Antibody Fv designs against a DUF6894 domain-containing protein

The target is a DUF6894 domain-containing protein from Alphaproteobacteria.

Target sequence: MPHYHLNIYNGHGDTPDAEGRDFPDQAAAHEQAIAGIRSMLSEEALTGAIDLCGRIEIVADDGAIVAVVPFSDAVAIRSPHPPA

Starting Fv, with heavy chain (HC) and light chain (LC) each numbered sequentially: VH: QVQLVESGGGVVQPGRSLRLSCAASGFTVTTYDMHWVRQAPGKGLEWVALISGDGSNKYYADSVKGRFTISRDNSKNTVYLQVNTLRAEDTALYYCARALTFGNPRYAGIFLYWGQGTLVTVSS VL: QSVLTQPPSVSAAPGQMVTISCSGSSSNIGSNYVSWYQHLPGTAPKLLIYDNSSRLSGIPDRFSGSKSGTSVTLGITGLQTGDEADYYCGTWDISLNRAVFGGGTKLTVL

Co-folded model of the target and the binder:
Amino acid sequence: MPHYHLNIYNGHGDTPDAEGRDFPDQAAAHEQAIAGIRSMLSEEALTGAIDLCGRIEIVADDGAIVAVVPFSDAVAIRSPHPPA
Amino acid sequence: QVQLVESGGGVVQPGRSLRLSCAASGFTVTTYDMHWVRQAPGKGLEWVALISGDGSNKYYADSVKGRFTISRDNSKNTVYLQVNTLRAEDTALYYCARALTFGNPRYAGIFLYWGQGTLVTVSS
Amino acid sequence: QSVLTQPPSVSAAPGQMVTISCSGSSSNIGSNYVSWYQHLPGTAPKLLIYDNSSRLSGIPDRFSGSKSGTSVTLGITGLQTGDEADYYCGTWDISLNRAVFGGGTKLTVL
Repeated sequence: MPHYHLNIYNGHGDTPDAEGRDFPDQAAAHEQAIAGIRSMLSEEALTGAIDLCGRIEIVADDGAIVAVVPFSDAVAIRSPHPPA
Repeated sequence: QVQLVESGGGVVQPGRSLRLSCAASGFTVTTYDMHWVRQAPGKGLEWVALISGDGSNKYYADSVKGRFTISRDNSKNTVYLQVNTLRAEDTALYYCARALTFGNPRYAGIFLYWGQGTLVTVSS
Repeated sequence: QSVLTQPPSVSAAPGQMVTISCSGSSSNIGSNYVSWYQHLPGTAPKLLIYDNSSRLSGIPDRFSGSKSGTSVTLGITGLQTGDEADYYCGTWDISLNRAVFGGGTKLTVL
């Protein structure tokens, strides 16, 4: 099973995933990244804000970037009024 | 380790056809948008076609629309470009490229991995 | 004609700095994130910058990107002879419904 690190980059600093974990494939790593982003945004929403500035980089053991998951991929935002 | 290997290029006469292949390893081709990009001798990069990860959308450059068909075989983890009715202008090195993200529209057209290319030469 | 406009060439001495511009429209650079690629002879293109300004891990910080309106700029400081390459900007065009590239800029380090 491939081993990936899900490193978080946002406006408050970097949060590396030093240990990583085994995934069946890259789609499974993507699902975990989405779940992690949703968990972070849920906690942030409890304080009255959601900041979509940020991404997870999915990285292999050799340091190679496999894919990028922007925070905006984890949620759909629907406004009650169309923007001007 | 992600790798893309193109094949199927060659020297052909105008009006003939080729099928280009892009064999992927280190990821599943249905996970990402997959693209073909070409470079004619002495020219810049030109985007050719894409197939979306879920297979629901295929897009083509105007210069190849109606002549080229992108497809894939999921059991072989391989993307194809059928290049029909070839013209001298189609002479190029053809690259396969994989998207950076999992289908984010703001990141559309950003390519993280590229193959080494397969050469198509159209000459009479 | 490339949809995105780049200068055909730029040059500077080792240790110096260059900028490479890339101009587009509201349907491409104005609507979507822009990437920059380094293309060395005999190799595949290499992604340097995504989302206008973010470097991939492992890309030196002497490479930088910025966006203003419908234009983007790649900056390269501390030029090295190994930086001689073609550089391309790329993005998605929502009107044409396709990826688009600039025509490329040849960087020469004199």

All structures and binding effects here are computed, and none are measured.

The first design makes the replacement HC Y32→H in CDR-H1, and predicted affinity falls sharply. The tyrosine hydrogen-bonds to target Q26 and packs against that residue and target A67. Histidine is shorter and may not reach both, though the variant has no reliable pose to confirm this. The starting Fv remains the working design.

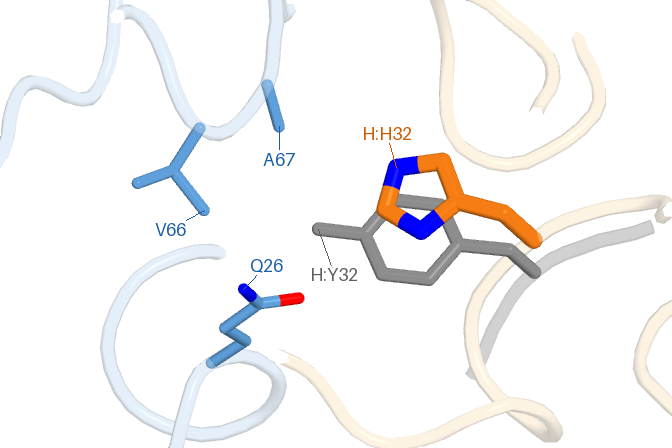
HC Y32→H near target Q26, V66 and A67, with the old side chain gray, the new one orange and target residues blue. Throughout, dashed lines are the polar contacts of just the one model drawn; only those that persist from model to model count as bonds in the text.

HC Y107→M in CDR-H3 is paired with LC S54→R in CDR-L2. In silico, affinity declines steeply relative to the working design. HC Y107 rests on target P70, a favorable ring-on-ring arrangement that methionine cannot reproduce. LC S54 only grazes target R55, and an arginine there could bring like charges together. The variant cannot be placed with confidence, so either replacement may be responsible, and both are dropped.

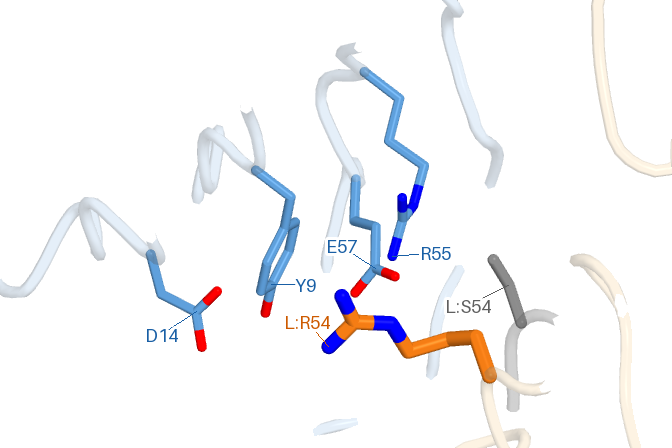
LC S54→R with target Y9, D14, R55 and E57.

With HC T31→H in CDR-H1, binding is expected to weaken greatly. The threonine sits against A27 on a target helix. A bulkier imidazole may not fit so close to the helix, but the model gives no dependable pose to check. The threonine stays.

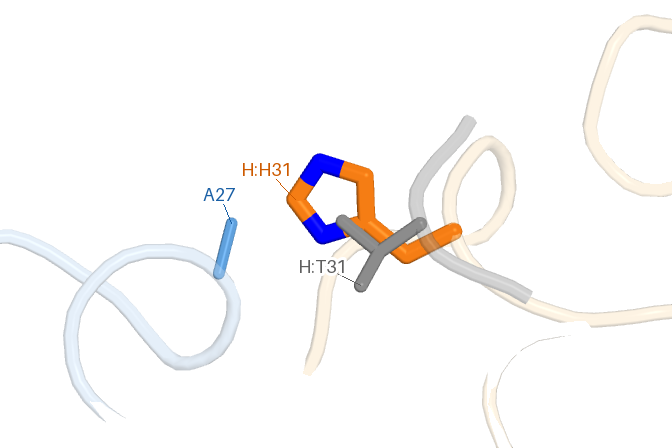
HC T31→H beside target A27.

Predicted affinity goes up for HC G26→D in CDR-H1 combined with LC S54→F. HC 26 hydrogen-bonds through its backbone to target Q26 both before and after, and the aspartate adds no contact. LC F54 packs against target R55, which the serine hardly reached. An aromatic face suits arginine's flat, charged group, making this the likelier source of the gain, although neither replacement is tested alone. Both enter the working design.

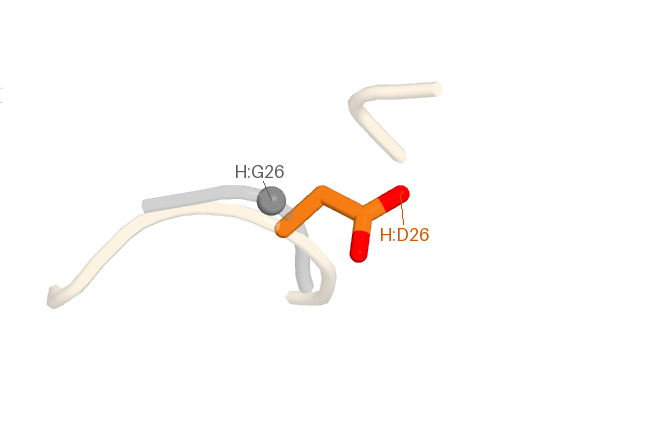
HC G26→D, with no target residue near enough to be drawn.

If the binder acquires HC N104→Y and HC Y113→W, both in CDR-H3, the complex is predicted to be much less stable. HC N104 touches and hydrogen-bonds to target D73, while HC Y113 hydrogen-bonds to the backbone of target I65. Both replacements add bulk and move the hydrogen-bonding group, which could disturb either site. No credible pose emerges, and the pair is set aside.

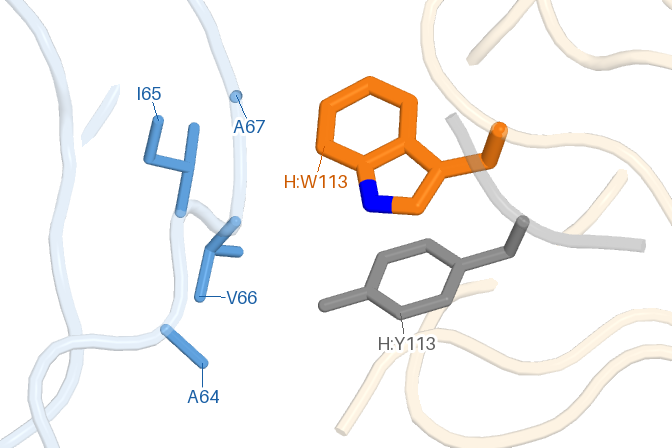
HC Y113→W alongside target A64, I65, V66 and A67.

The design with HC L100→P and HC F102→L, also in CDR-H3, is flagged for a large drop in computed affinity. HC L100 packs on V68 in a target strand, and the two share a backbone-to-backbone hydrogen bond. Proline has no amide hydrogen and restricts the backbone, so it is a poor match for such pairing. HC F102 nestles among target H30, I58, A67 and V69, a space leucine would probably underfill. With the pose uncertain, these remain inferences, and neither replacement is kept.

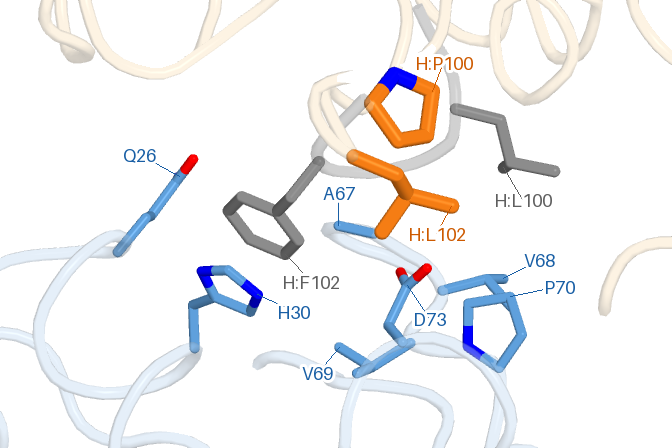
HC F102→L and HC L100→P, overlaid on the earlier design's pose, with target residues including H30, A67, V68 and V69.

HC L100→F together with LC Y50→F lowers modelled affinity sharply. LC Y50, a framework residue, hydrogen-bonds to target R55 and E57 and packs against target R55 and V68. Phenylalanine lacks the hydroxyl those bonds need. A ring at HC 100 could also crowd target V68. The variant finds no convincing pose, the two effects cannot be separated, and the working design is unchanged.

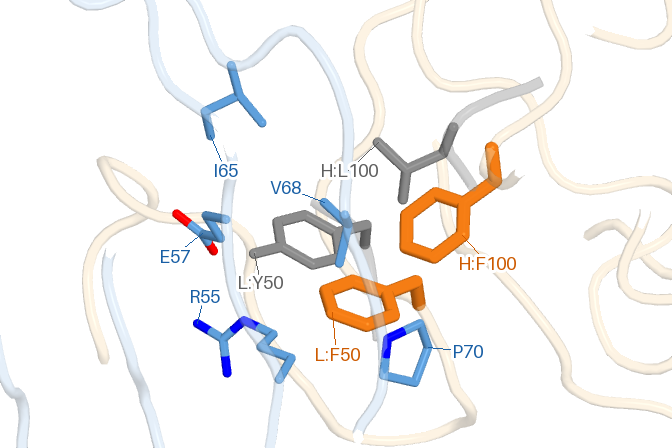
LC Y50→F and HC L100→F with target R55, E57, I65, V68 and P70.

When HC L112→M is applied in CDR-H3, binding is predicted to weaken substantially. The leucine lies against target I65 and V66. Methionine is also hydrophobic, so the result suggests that leucine's branched shape matters, although there is no trustworthy pose to show how. Leucine is retained.

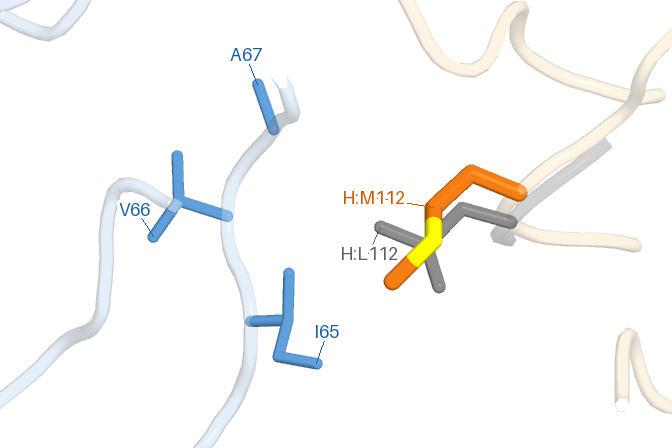
HC L112→M next to target I65, V66 and A67.

Predicted affinity rises with HC Y113→F and LC S57→N, the latter in CDR-L2. HC 113 gives up its hydrogen bond to the target I65 backbone and packs on target V66 instead. LC S57 has no persistent contact in the working design, whereas the asparagine hydrogen-bonds to the backbone of target G63 and leans on target I65. Its longer amide side chain seems well suited to reaching this loop. HC R98 also gains a hydrogen bond to target Q26. The credit cannot be divided, and both replacements join the working design.

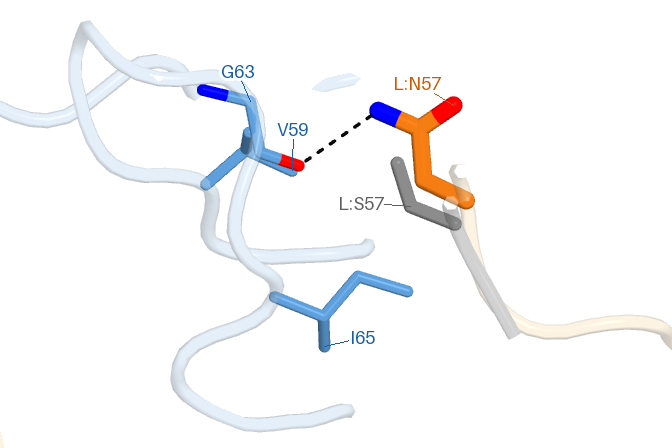
LC S57→N near target V59, G63 and I65.

With HC D26→S and HC F27→L in CDR-H1, the modelled complex is far less stable. HC D26 bonds to target Q26 through its backbone, which serine could also do, and HC F27 only brushes that residue. These contacts do not explain the loss, and the variant's pose is unresolved. The phenylalanine may support the shape of the loop. Neither replacement is carried forward.

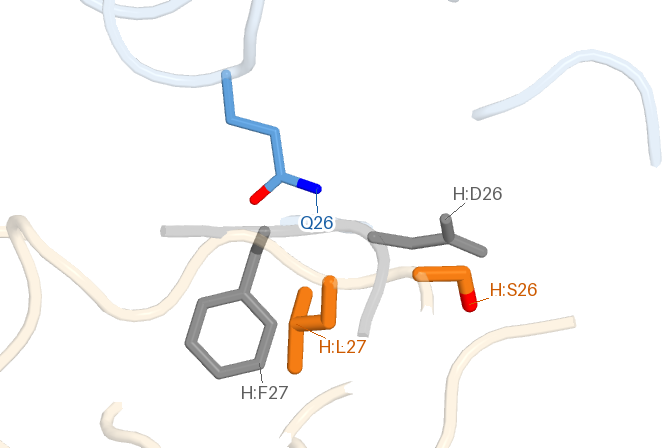
HC D26→S and HC F27→L, superimposed on the earlier design's pose, beside target Q26.

LC F54→L with LC N57→S is flagged for a steep fall in predicted affinity. The leucine still packs on target R55, though without an aromatic face. The serine loses the hydrogen bond to the target G63 backbone and only skims target I65. This supports the value of the asparagine, the ring or both, and the working design keeps them.

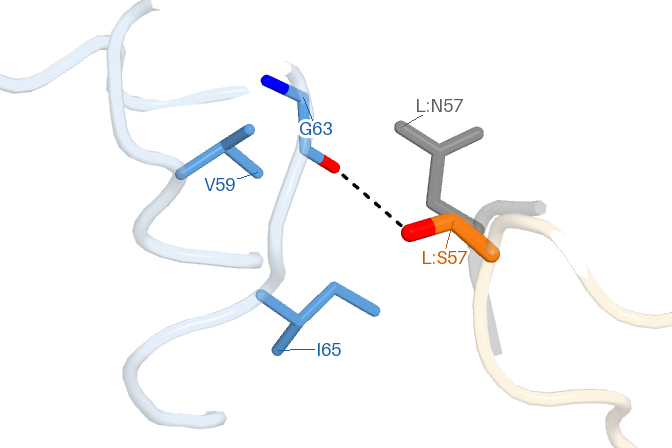
LC N57→S with target V59, G63 and I65.

In silico, HC Y32→L binds far more weakly than the working design. The tyrosine's hydrogen bond to target Q26 and its packing on target A67 both disappear, leaving leucine in only glancing contact with target Q26. The backbone hydrogen bond from HC D26 to the same glutamine is lost too. The tyrosine therefore appears to help seat CDR-H1 on the target, and it stays.

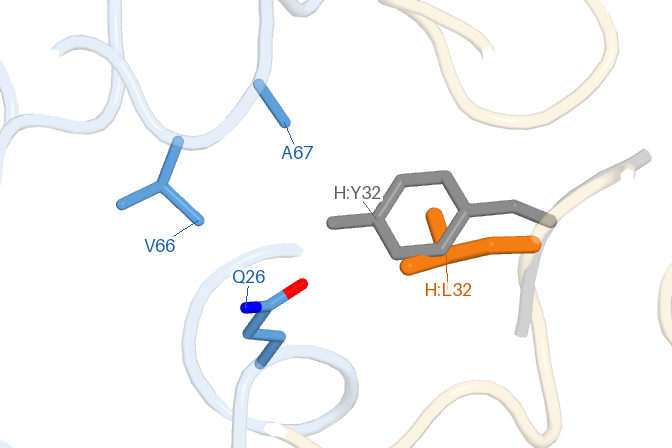
HC Y32→L near target Q26, V66 and A67.

Applying HC Y32→A and LC F54→I is expected to weaken binding greatly. Alanine is too small to span target Q26 and A67 as tyrosine does, and isoleucine offers target R55 no ring. No reliable pose is found and neither replacement is isolated, but the result agrees with those for histidine and leucine at HC 32. Both are discarded.

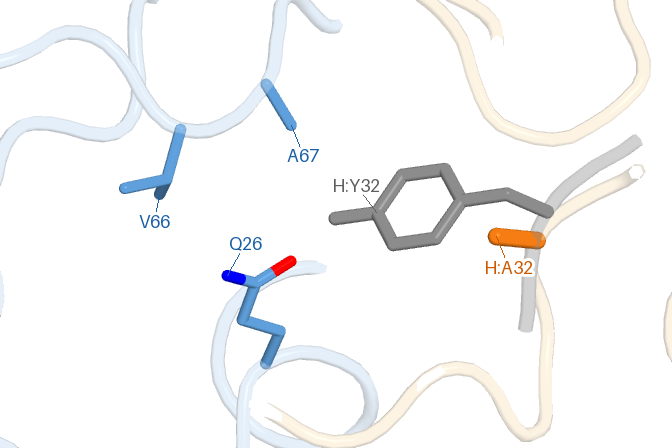
HC Y32→A with target Q26, V66 and A67.

Predicted affinity improves with HC I110→S in CDR-H3. Neither isoleucine nor serine holds a lasting contact with the target, but HC N104 now also packs on target P70. The effect seems indirect, perhaps because a smaller, polar side chain lets the loop settle differently. The serine becomes part of the working design.

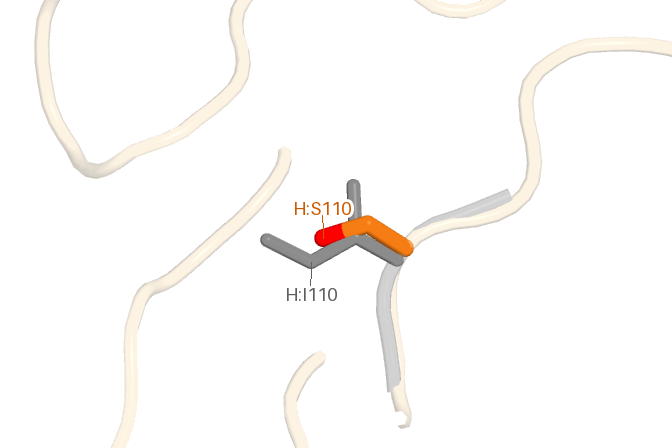
HC I110→S, with no target residue close enough to appear.

With HC D26→G and LC L56→I, the latter in CDR-L2, the complex is predicted to be about as stable as before. Glycine keeps the backbone hydrogen bond to target Q26, and isoleucine packs on target I65 as leucine does. Unless the two effects cancel, the aspartate side chain contributes little, which fits LC F54 having driven the gain when they arrived together. The working design is left as it is.

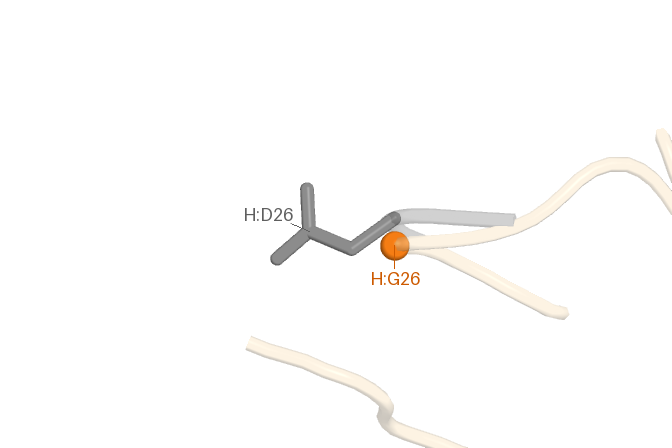
HC D26→G, with no target residue within drawing range.

The best design carries HC G26→D, I110→S and Y113→F with LC S54→F and S57→N. Its predicted binding is far better than that of the starting Fv, and its interface is modelled with confidence.

Final sequence: VH: QVQLVESGGGVVQPGRSLRLSCAASDFTVTTYDMHWVRQAPGKGLEWVALISGDGSNKYYADSVKGRFTISRDNSKNTVYLQVNTLRAEDTALYYCARALTFGNPRYAGSFLFWGQGTLVTVSS VL: QSVLTQPPSVSAAPGQMVTISCSGSSSNIGSNYVSWYQHLPGTAPKLLIYDNSFRLNGIPDRFSGSKSGTSVTLGITGLQTGDEADYYCGTWDISLNRAVFGGGTKLTVL

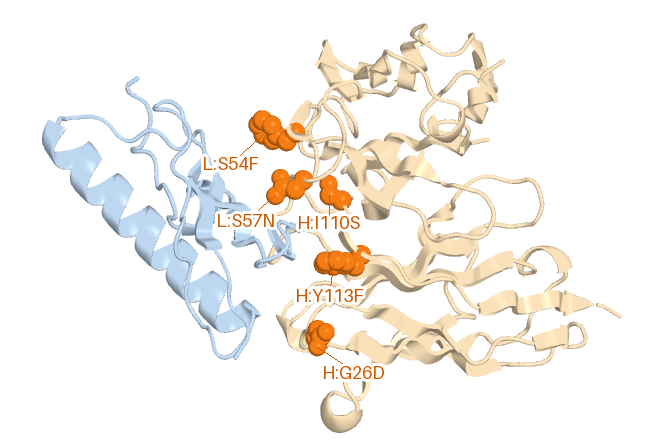
The whole final complex, with the target pale blue, the binder pale orange and side chains that differ from the start as orange spheres.

The predictions favor a binder that covers the target's I65 to P70 stretch with closely fitted hydrophobic side chains. HC L100 pairs with the backbone of target V68, HC R98 bonds to the backbone of target V66, and HC F102 lies between this strand and the H30 helix. HC L112, HC F113 and a branched aliphatic residue at LC 56 cover target I65 and V66, while HC Y107 rests on target P70.

Around that core, the models favor tyrosine at HC 32 for target Q26, compact threonine at HC 31 for target A27, and asparagine at HC 104 for target D73. On the light chain they favor tyrosine at LC 50 for target R55 and E57, an aromatic ring at LC 54 against target R55, and asparagine at LC 57 for the target G63 backbone. Away from direct contact, serine is preferred to isoleucine at HC 110.

The clearest things to avoid, each predicted to be costly on its own, are histidine or leucine at HC 32, histidine at HC 31 and methionine at HC 112. Proline or phenylalanine at HC 100, leucine at HC 27 or 102, added bulk at HC 104 or 113, loss of the LC Y50 hydroxyl and positive charge at LC 54 also look unfavorable, though that evidence comes only from paired replacements.